Q: The target is an MI domain-containing protein from Pleistophoridae, possibly a single domain of it: MESAKEKLSFAFDNSQLIKIIKTFTDEEDVQELGNSIVSKIMDGNEVECVQNYLFEKLGELDIEVEYEDCSSLVSIMKEIYREDEAGGCVFYESIKSSIRN

The starting binder is a nanobody: QVQLQESGGGLVQAGGSLRLSCAASGSISDAYNLGWYRQAPGKEREFVAGIVEGLVTIYADSVKGRFTISRDNAKNTVYLQMNSLKPEDTAVYYCAVDRQGDPALIFRPSDDYFYWGQGTQVTVSS

Backbone model:
Amino acid sequence: MESAKEKLSFAFDNSQLIKIIKTFTDEEDVQELGNSIVSKIMDGNEVECVQNYLFEKLGELDIEVEYEDCSSLVSIMKEIYREDEAGGCVFYESIKSSIRN
Amino acid sequence: QVQLQESGGGLVQAGGSLRLSCAASGSISDAYNLGWYRQAPGKEREFVAGIVEGLVTIYADSVKGRFTISRDNAKNTVYLQMNSLKPEDTAVYYCAVDRQGDPALIFRPSDDYFYWGQGTQVTVSS
């Protein structure tokens, strides 16, 4: 059974946005960012707080993205975490579609 | 299969601006890499700016802060806004698109996988 941290790390790493970003910046920087995002979500931070952090950090890495794409990723990850705490099965179907595309 | 046509080039004084357009004969919404490239006389073609999957925008260091790439999927058009132009920006500018799904190809395009426009001349006088 995957831990919440493992599920969130998988969602981050396999999002279309992050897959692309890995080509243009150091993989270690992206992994460090992912660890921070996962920790912030598990600590209960609001979506807006986490997405602002993500947007700022990508800018610091010279990665130009849309703020809304950061919002979308964080919102999906927050939903993954919420469903994991509830033990919901429906959750996996919804996220698989978003992540694998 | 896409045909591309650039426009908007011309002669401009240093410090000036130009906006290049690249009209596509088909949809660009499914293009993976969209990019602008340039080739000065006696030099190899070099990357200028690109958009990957509509999510990530990348600029060559030499143009950061001066050039802006954008697109309008409804009009199947890619743009390059060029500000604070310098004589060293003088080149033929090409747009190109690719559907291979590999972000690294934005930097190393090939005639085999990319659809290319004919180019538009930009000349910046001192």

Where do they meet?

A: Every structure and binding outcome here is computed, not measured. The nanobody, mainly through CDR2 and CDR3, covers the target's helical residues Q16, L17, I20, T23, F24 and D69, and a loop running from D62 to E66. Numbering is sequential along each chain. Mutated residues are always the nanobody's, and those they touch are the target's.

Q: The first round is T57A/A104V. T57 rests against E64, hydrogen-bonding backbone to backbone, and A104 grazes T23. Does the pair favour binding or disfavour it?

A: It strongly disfavours predicted binding, leaving no reliable pose. Alanine can still form backbone hydrogen bonds, so the contacts offer no clear explanation.

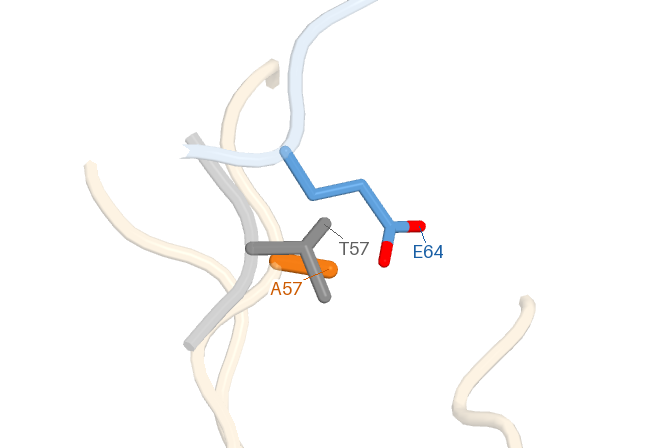
T57A overlaid on the earlier pose near E64, with the old side chain gray, the new one orange and target residues blue. Dashes in these pictures mark polar contacts in a single prediction; the text goes by what most predictions agree on, which may be fewer bonds.

Q: E53 hydrogen-bonds to Q16 and touches I20, while P103 lies against I20, T23 and F24. Is E53N/P103F predicted to be the better binder?

A: No, far worse, with no dependable placement. Asparagine may fall short of Q16, or phenylalanine may crowd proline's spot.

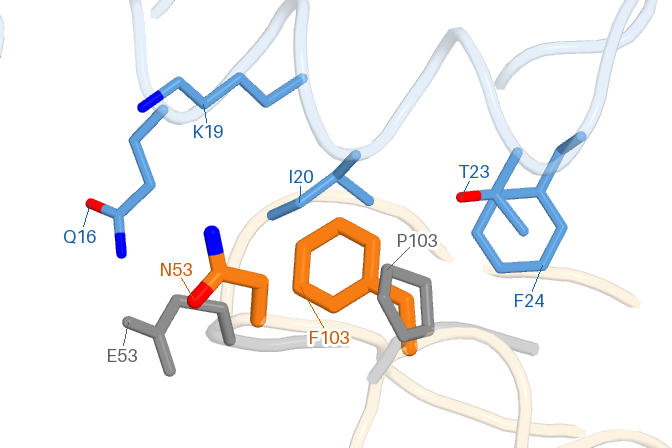
E53N/P103F overlaid on the earlier pose near Q16, I20, T23 and F24.

Q: I58 and I106 both contact F24. Would I58W/I106Y be worth keeping?

A: No, predicted binding declines sharply and the pose becomes uncertain. Two large rings may not fit around F24.

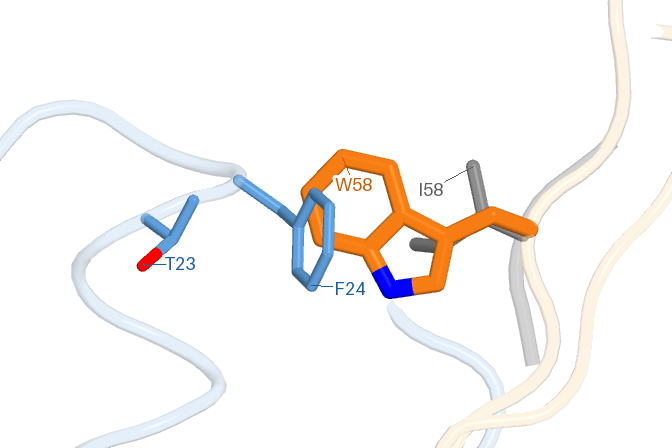
I58W overlaid on the earlier pose near T23 and F24.

Q: L55 nestles among Q16, L17, I20 and D69. Does L55S, with P103Y over I20, T23 and F24, help or hurt?

A: It is predicted to hurt badly, and no trustworthy pose emerges. Serine gives up nonpolar surface while tyrosine adds bulk; either could be responsible.

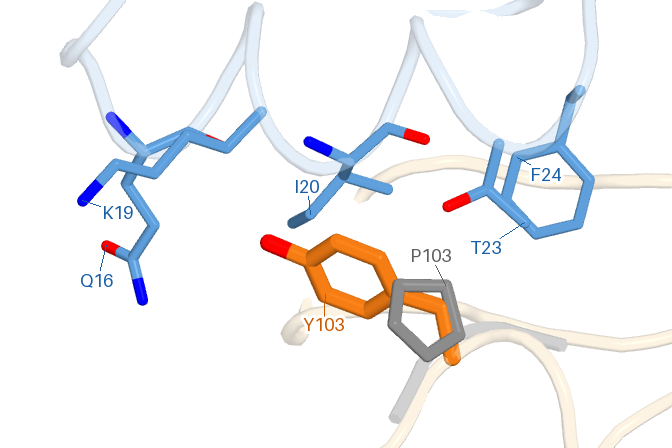
P103Y overlaid on the earlier pose near I20, T23 and F24.

Q: L55A/Y59K changes that same leucine and a tyrosine that brushes E64. Is it predicted to bind better?

A: No, much worse, without a settled pose. Alanine probably leaves L17 and I20 less covered, though lysine's part is unknown.

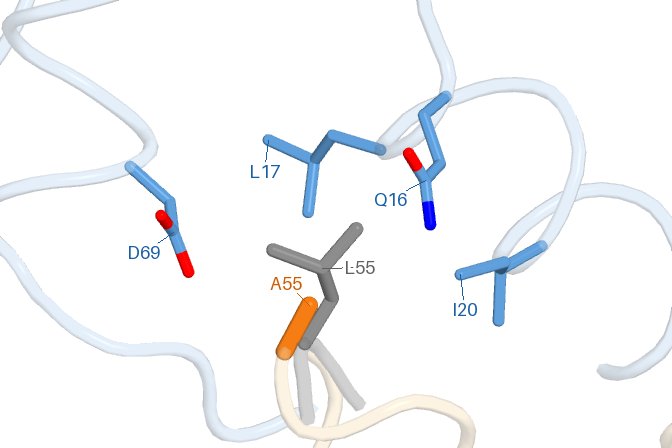
L55A with Q16, L17, I20 and D69.

Q: D102 has no lasting target contact, and A104 only skims T23. Is D102N/A104D worth adopting?

A: No, predicted binding declines. Both positions remain peripheral, and L55 gains a contact with the target's I99. These contacts don't explain the decline.

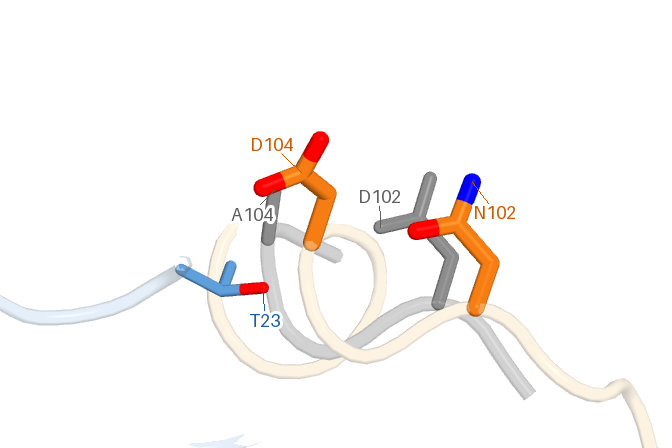
D102N/A104D near T23.

Q: L55F/F107V replaces the leucine beside L17 and I20 and a ring touching F24. Does it favour binding?

A: It heavily disfavours it in the prediction, and the pose is unresolved. Position 55 may lack room for a ring, or valine may leave a gap.

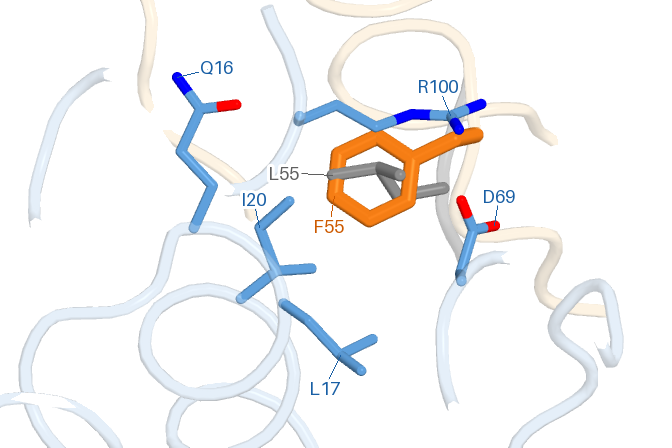
L55F with Q16, L17, I20 and D69.

Q: G54 just reaches D69, and I58 leans on F24. Is G54L/I58V the better binder?

A: No, it is predicted far worse, with no credible pose. Leucine could crowd the loop, while valine offers F24 less surface.

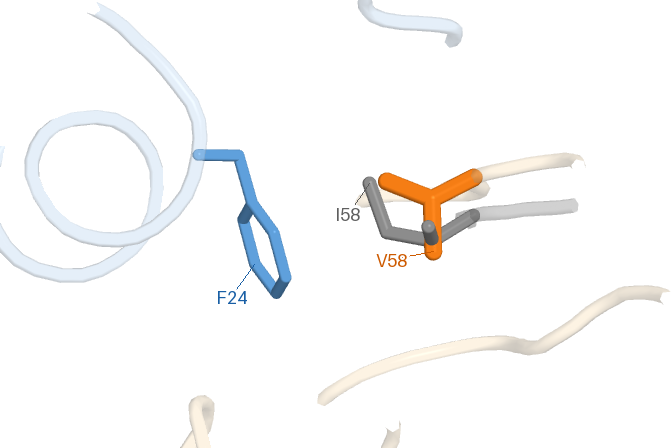
I58V beside F24.

Q: Y59 lightly touches E64, and P103 covers I20, T23 and F24. Would Y59L/P103F be worth keeping?

A: No, predicted binding drops steeply and the placement is unclear. Rings at 103 have repeatedly accompanied such losses, suggesting limited room, but never as lone mutations.

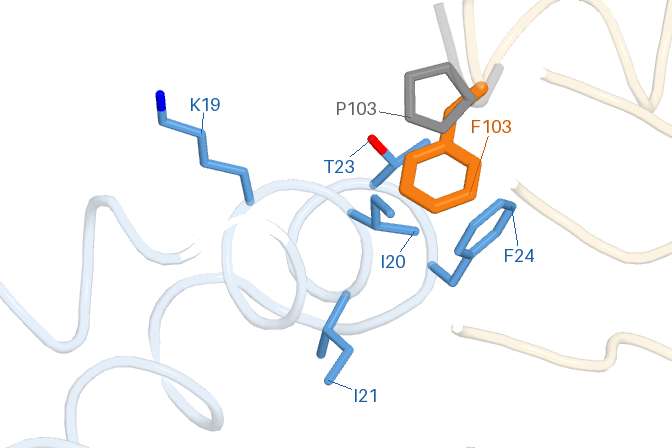
P103F overlaid on the earlier pose near I20, T23 and F24.

Q: V52 and P103 both contact I20 and F24. Does V52I/P103T help or hurt?

A: It is predicted to hurt greatly, leaving no reliable pose. Threonine is small, so proline's rigid shape may matter beyond its size. Alternatively, isoleucine may overfill position 52.

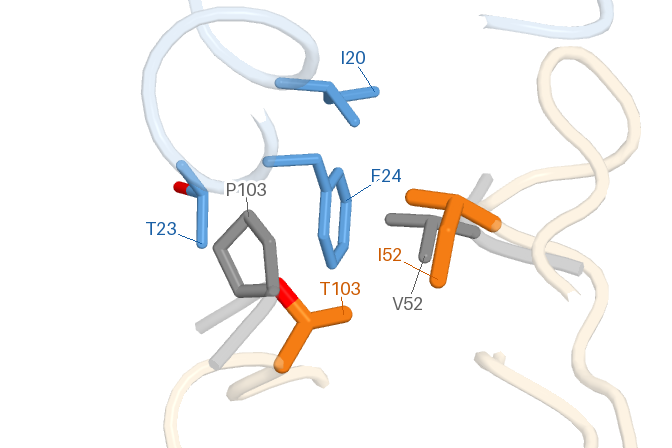
V52I/P103T overlaid on the earlier pose near I20, T23 and F24.

Q: G54R/L55Y changes the glycine skirting D69 and the leucine against L17 and I20. Is it predicted to bind better?

A: No, far worse, with no convincing arrangement. Arginine could in principle pair with D69, but two bulky neighbours may overwhelm this turn.

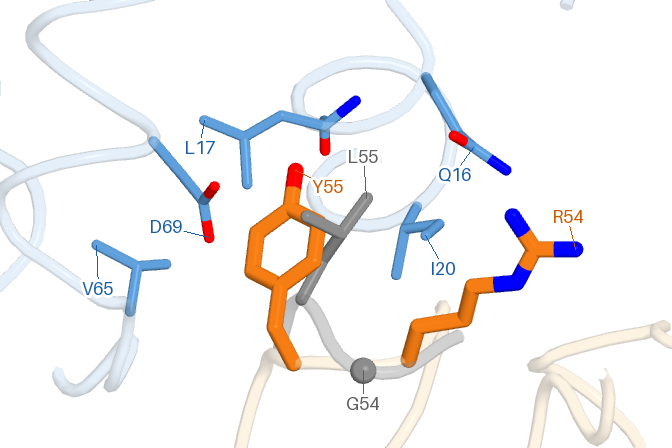
G54R/L55Y overlaid on the earlier pose near Q16, L17, I20 and D69.

Q: L55 touches Q16, L17, I20 and D69, and I106 touches F24. Is L55K/I106V worth adopting?

A: No, predicted binding declines sharply, although a pose survives. K55 forms a salt bridge with D69 and keeps Q16 and I20, but loses L17. V106 still meets F24. The charge pair apparently cannot repay the nonpolar packing surrendered at one or both positions.

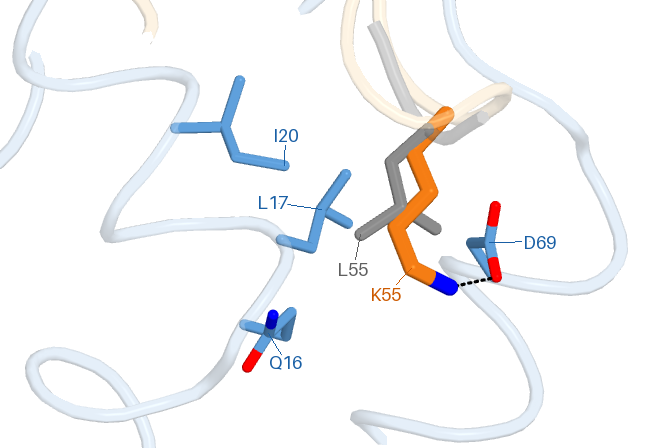
L55K with Q16, L17, I20 and D69.

Q: T57 has its backbone bond to E64, and I58 sits against F24. Does T57R/I58L favour binding or disfavour it?

A: It favours predicted binding and becomes the best design so far. R57 keeps the backbone bond and adds a salt bridge to E66, while L58 stays on F24. Nearby, V56 reaches I63 and Y59 hydrogen-bonds to E64, though E53 packs less against Q16. Fuller engagement of the acidic loop plausibly helps, but neither mutation can be credited alone.

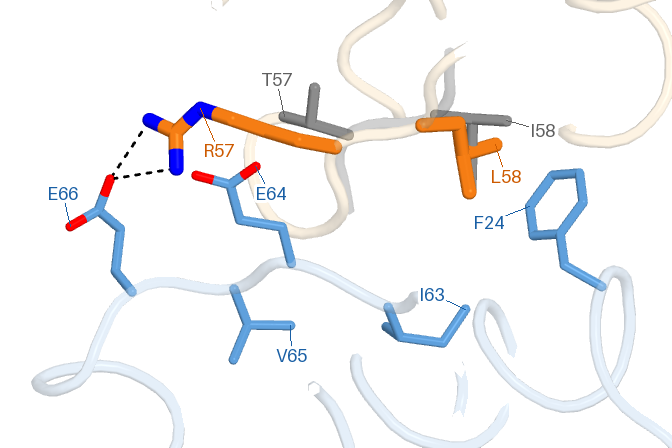
T57R/I58L with F24, I63, E64 and E66.

Q: In that design, R57 engages E64 and E66, and F107 contacts F24. Is R57Y/F107M predicted to be better?

A: Yes, and it is now the best design so far, retaining L58. Y57 keeps the E64 contacts and both lies against E66 and hydrogen-bonds to it. M107 only grazes F24, and the new V56 and Y59 contacts disappear. Reaching E66 may matter more than carrying a positive charge, though methionine could also contribute.

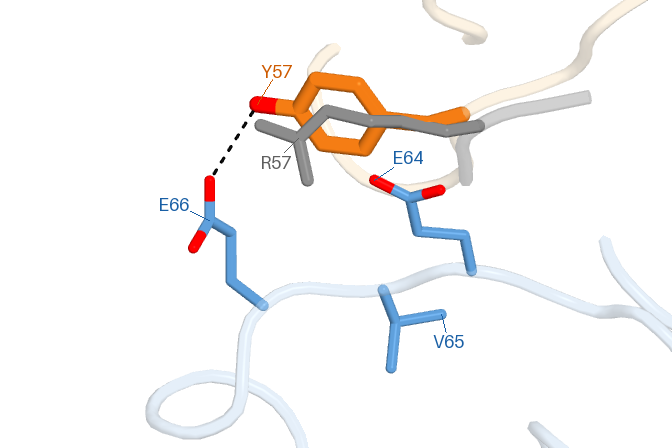
R57Y with E64, V65 and E66.

Q: D30 in CDR1 makes no consistent contact, and L55 still sits among Q16, L17, I20 and D69. Would D30T/L55D be worth keeping?

A: No, predicted binding falls steeply, with no dependable pose. Aspartate is the likelier cause, putting negative charge beside D69 and a nonpolar patch.

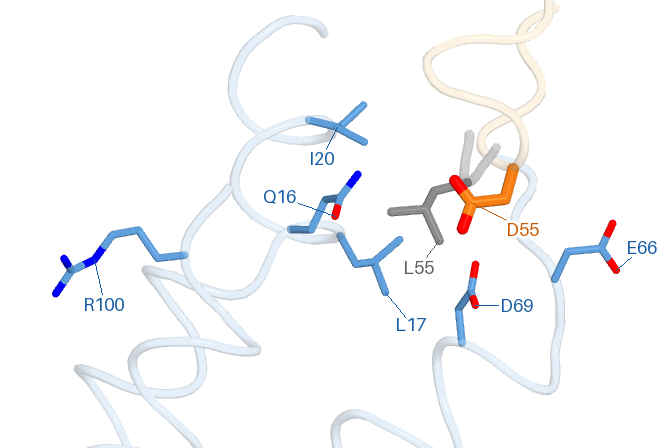
L55D with Q16, L17, I20 and D69.

Q: Y57 holds E64 and E66, while the nanobody's R99 has no regular target contact. Does Y57T/R99L help or hurt?

A: It hurts predicted binding. T57 keeps E64 but misses E66, L99 stays clear of the target, and E53 regains packing on Q16. Losing E66 is the likely cost, although R99 could matter indirectly.

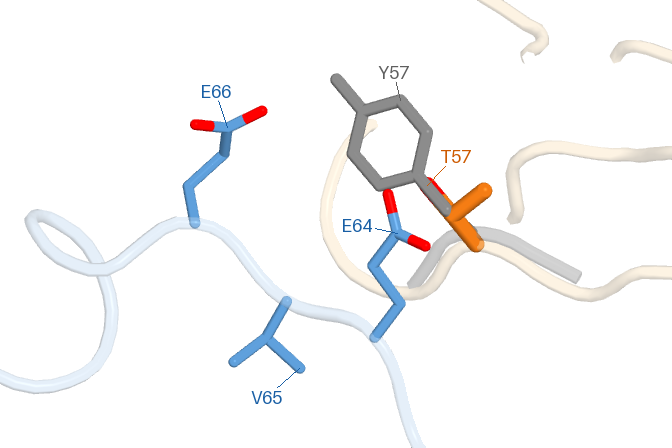
Y57T with E64, V65 and E66.

Q: L55D/Y57D replaces the residues contacting L17, I20 and D69 on one side and E64 and E66 on the other. Is it the better binder?

A: No, it is predicted far worse, with no trustworthy pose. The acidic surface probably repels both aspartates.

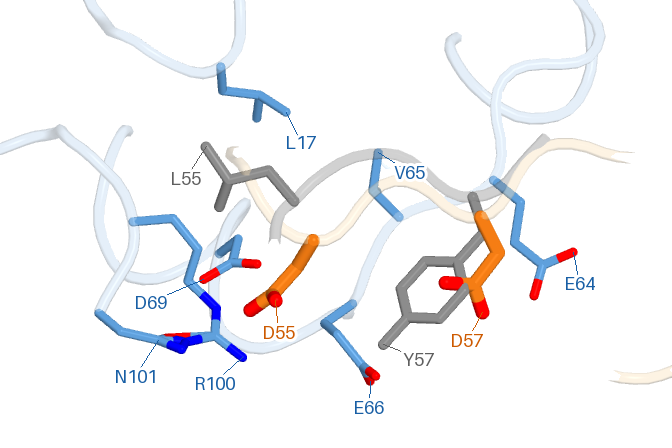
L55D/Y57D overlaid on the earlier pose near L17, E64, E66 and D69.

Q: V52 touches I20 and F24, and Y57 bonds to E64 and E66. Is V52L/Y57L worth adopting?

A: No, predicted binding declines greatly and the pose is uncertain. Leucine's side chain cannot hydrogen-bond to E66, but threonine kept a pose without that bond, so crowding at 52 is also suspect.

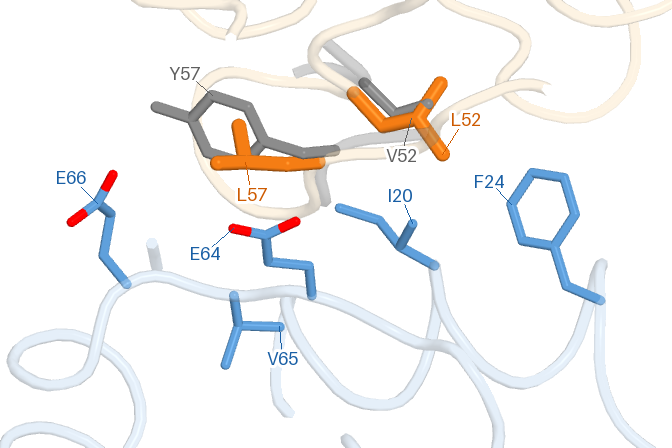
V52L/Y57L with I20, F24, E64 and E66.

Q: G54 brushes D69, and Y57 spans E64 and E66. Does G54S/Y57A favour binding?

A: It disfavours predicted binding. S54 still brushes D69, M107 settles against F24, and A57 keeps E64 but loses E66, again the probable cost. Since alanine holds a pose here, A104V may explain the first round's loss, though the backgrounds differ.

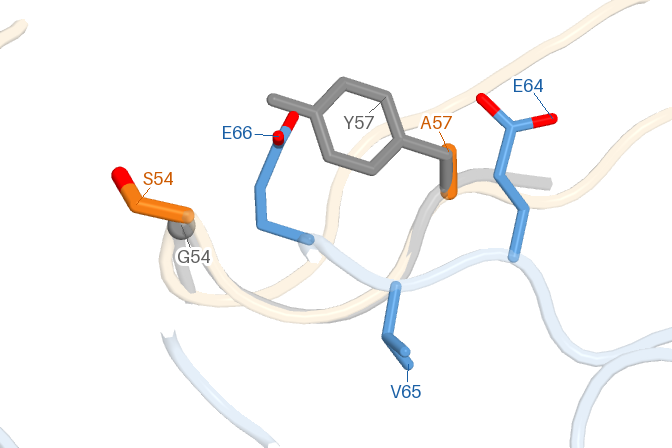
G54S/Y57A near E64, V65 and E66.

Q: Which design is best overall?

A: The one from round 14, carrying T57Y/I58L/F107M. It is predicted to bind far better than the start, with a confidently modelled interface: QVQLQESGGGLVQAGGSLRLSCAASGSISDAYNLGWYRQAPGKEREFVAGIVEGLVYLYADSVKGRFTISRDNAKNTVYLQMNSLKPEDTAVYYCAVDRQGDPALIMRPSDDYFYWGQGTQVTVSS

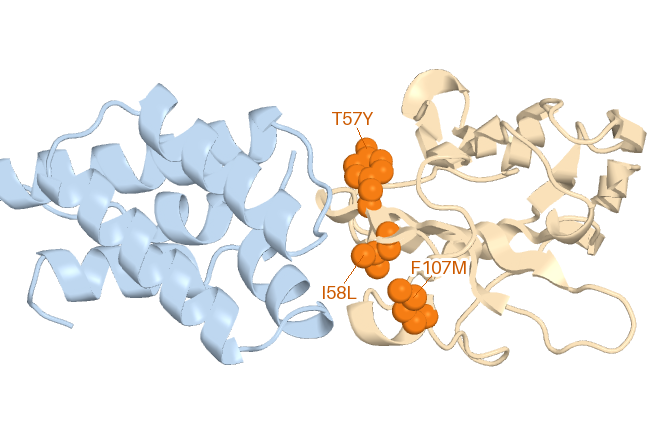
The final complex, with the target pale blue, the binder pale orange and side chains that differ from the start as orange spheres.

Q: What does this target want from a binder?

A: The predictions favour compact nonpolar side chains over the target's L17, I20 and F24, supplied by the nanobody's V52, L55, V56, L58, P103 and I106, with E53 hydrogen-bonding to Q16. Along the acidic loop, they favour a backbone bond from position 57 to E64 and a long hydrogen-bond donor reaching E66, such as tyrosine or arginine. The nanobody's K64 pairs with the target's D62, although its own D61 brings a like charge close by.

They argue against replacing L55 or P103, enlarging V52, putting bulk at G54, shortening residue 57 or adding acidic side chains opposite E64, E66 and D69. Every mutation came paired with another, so these preferences remain inferences.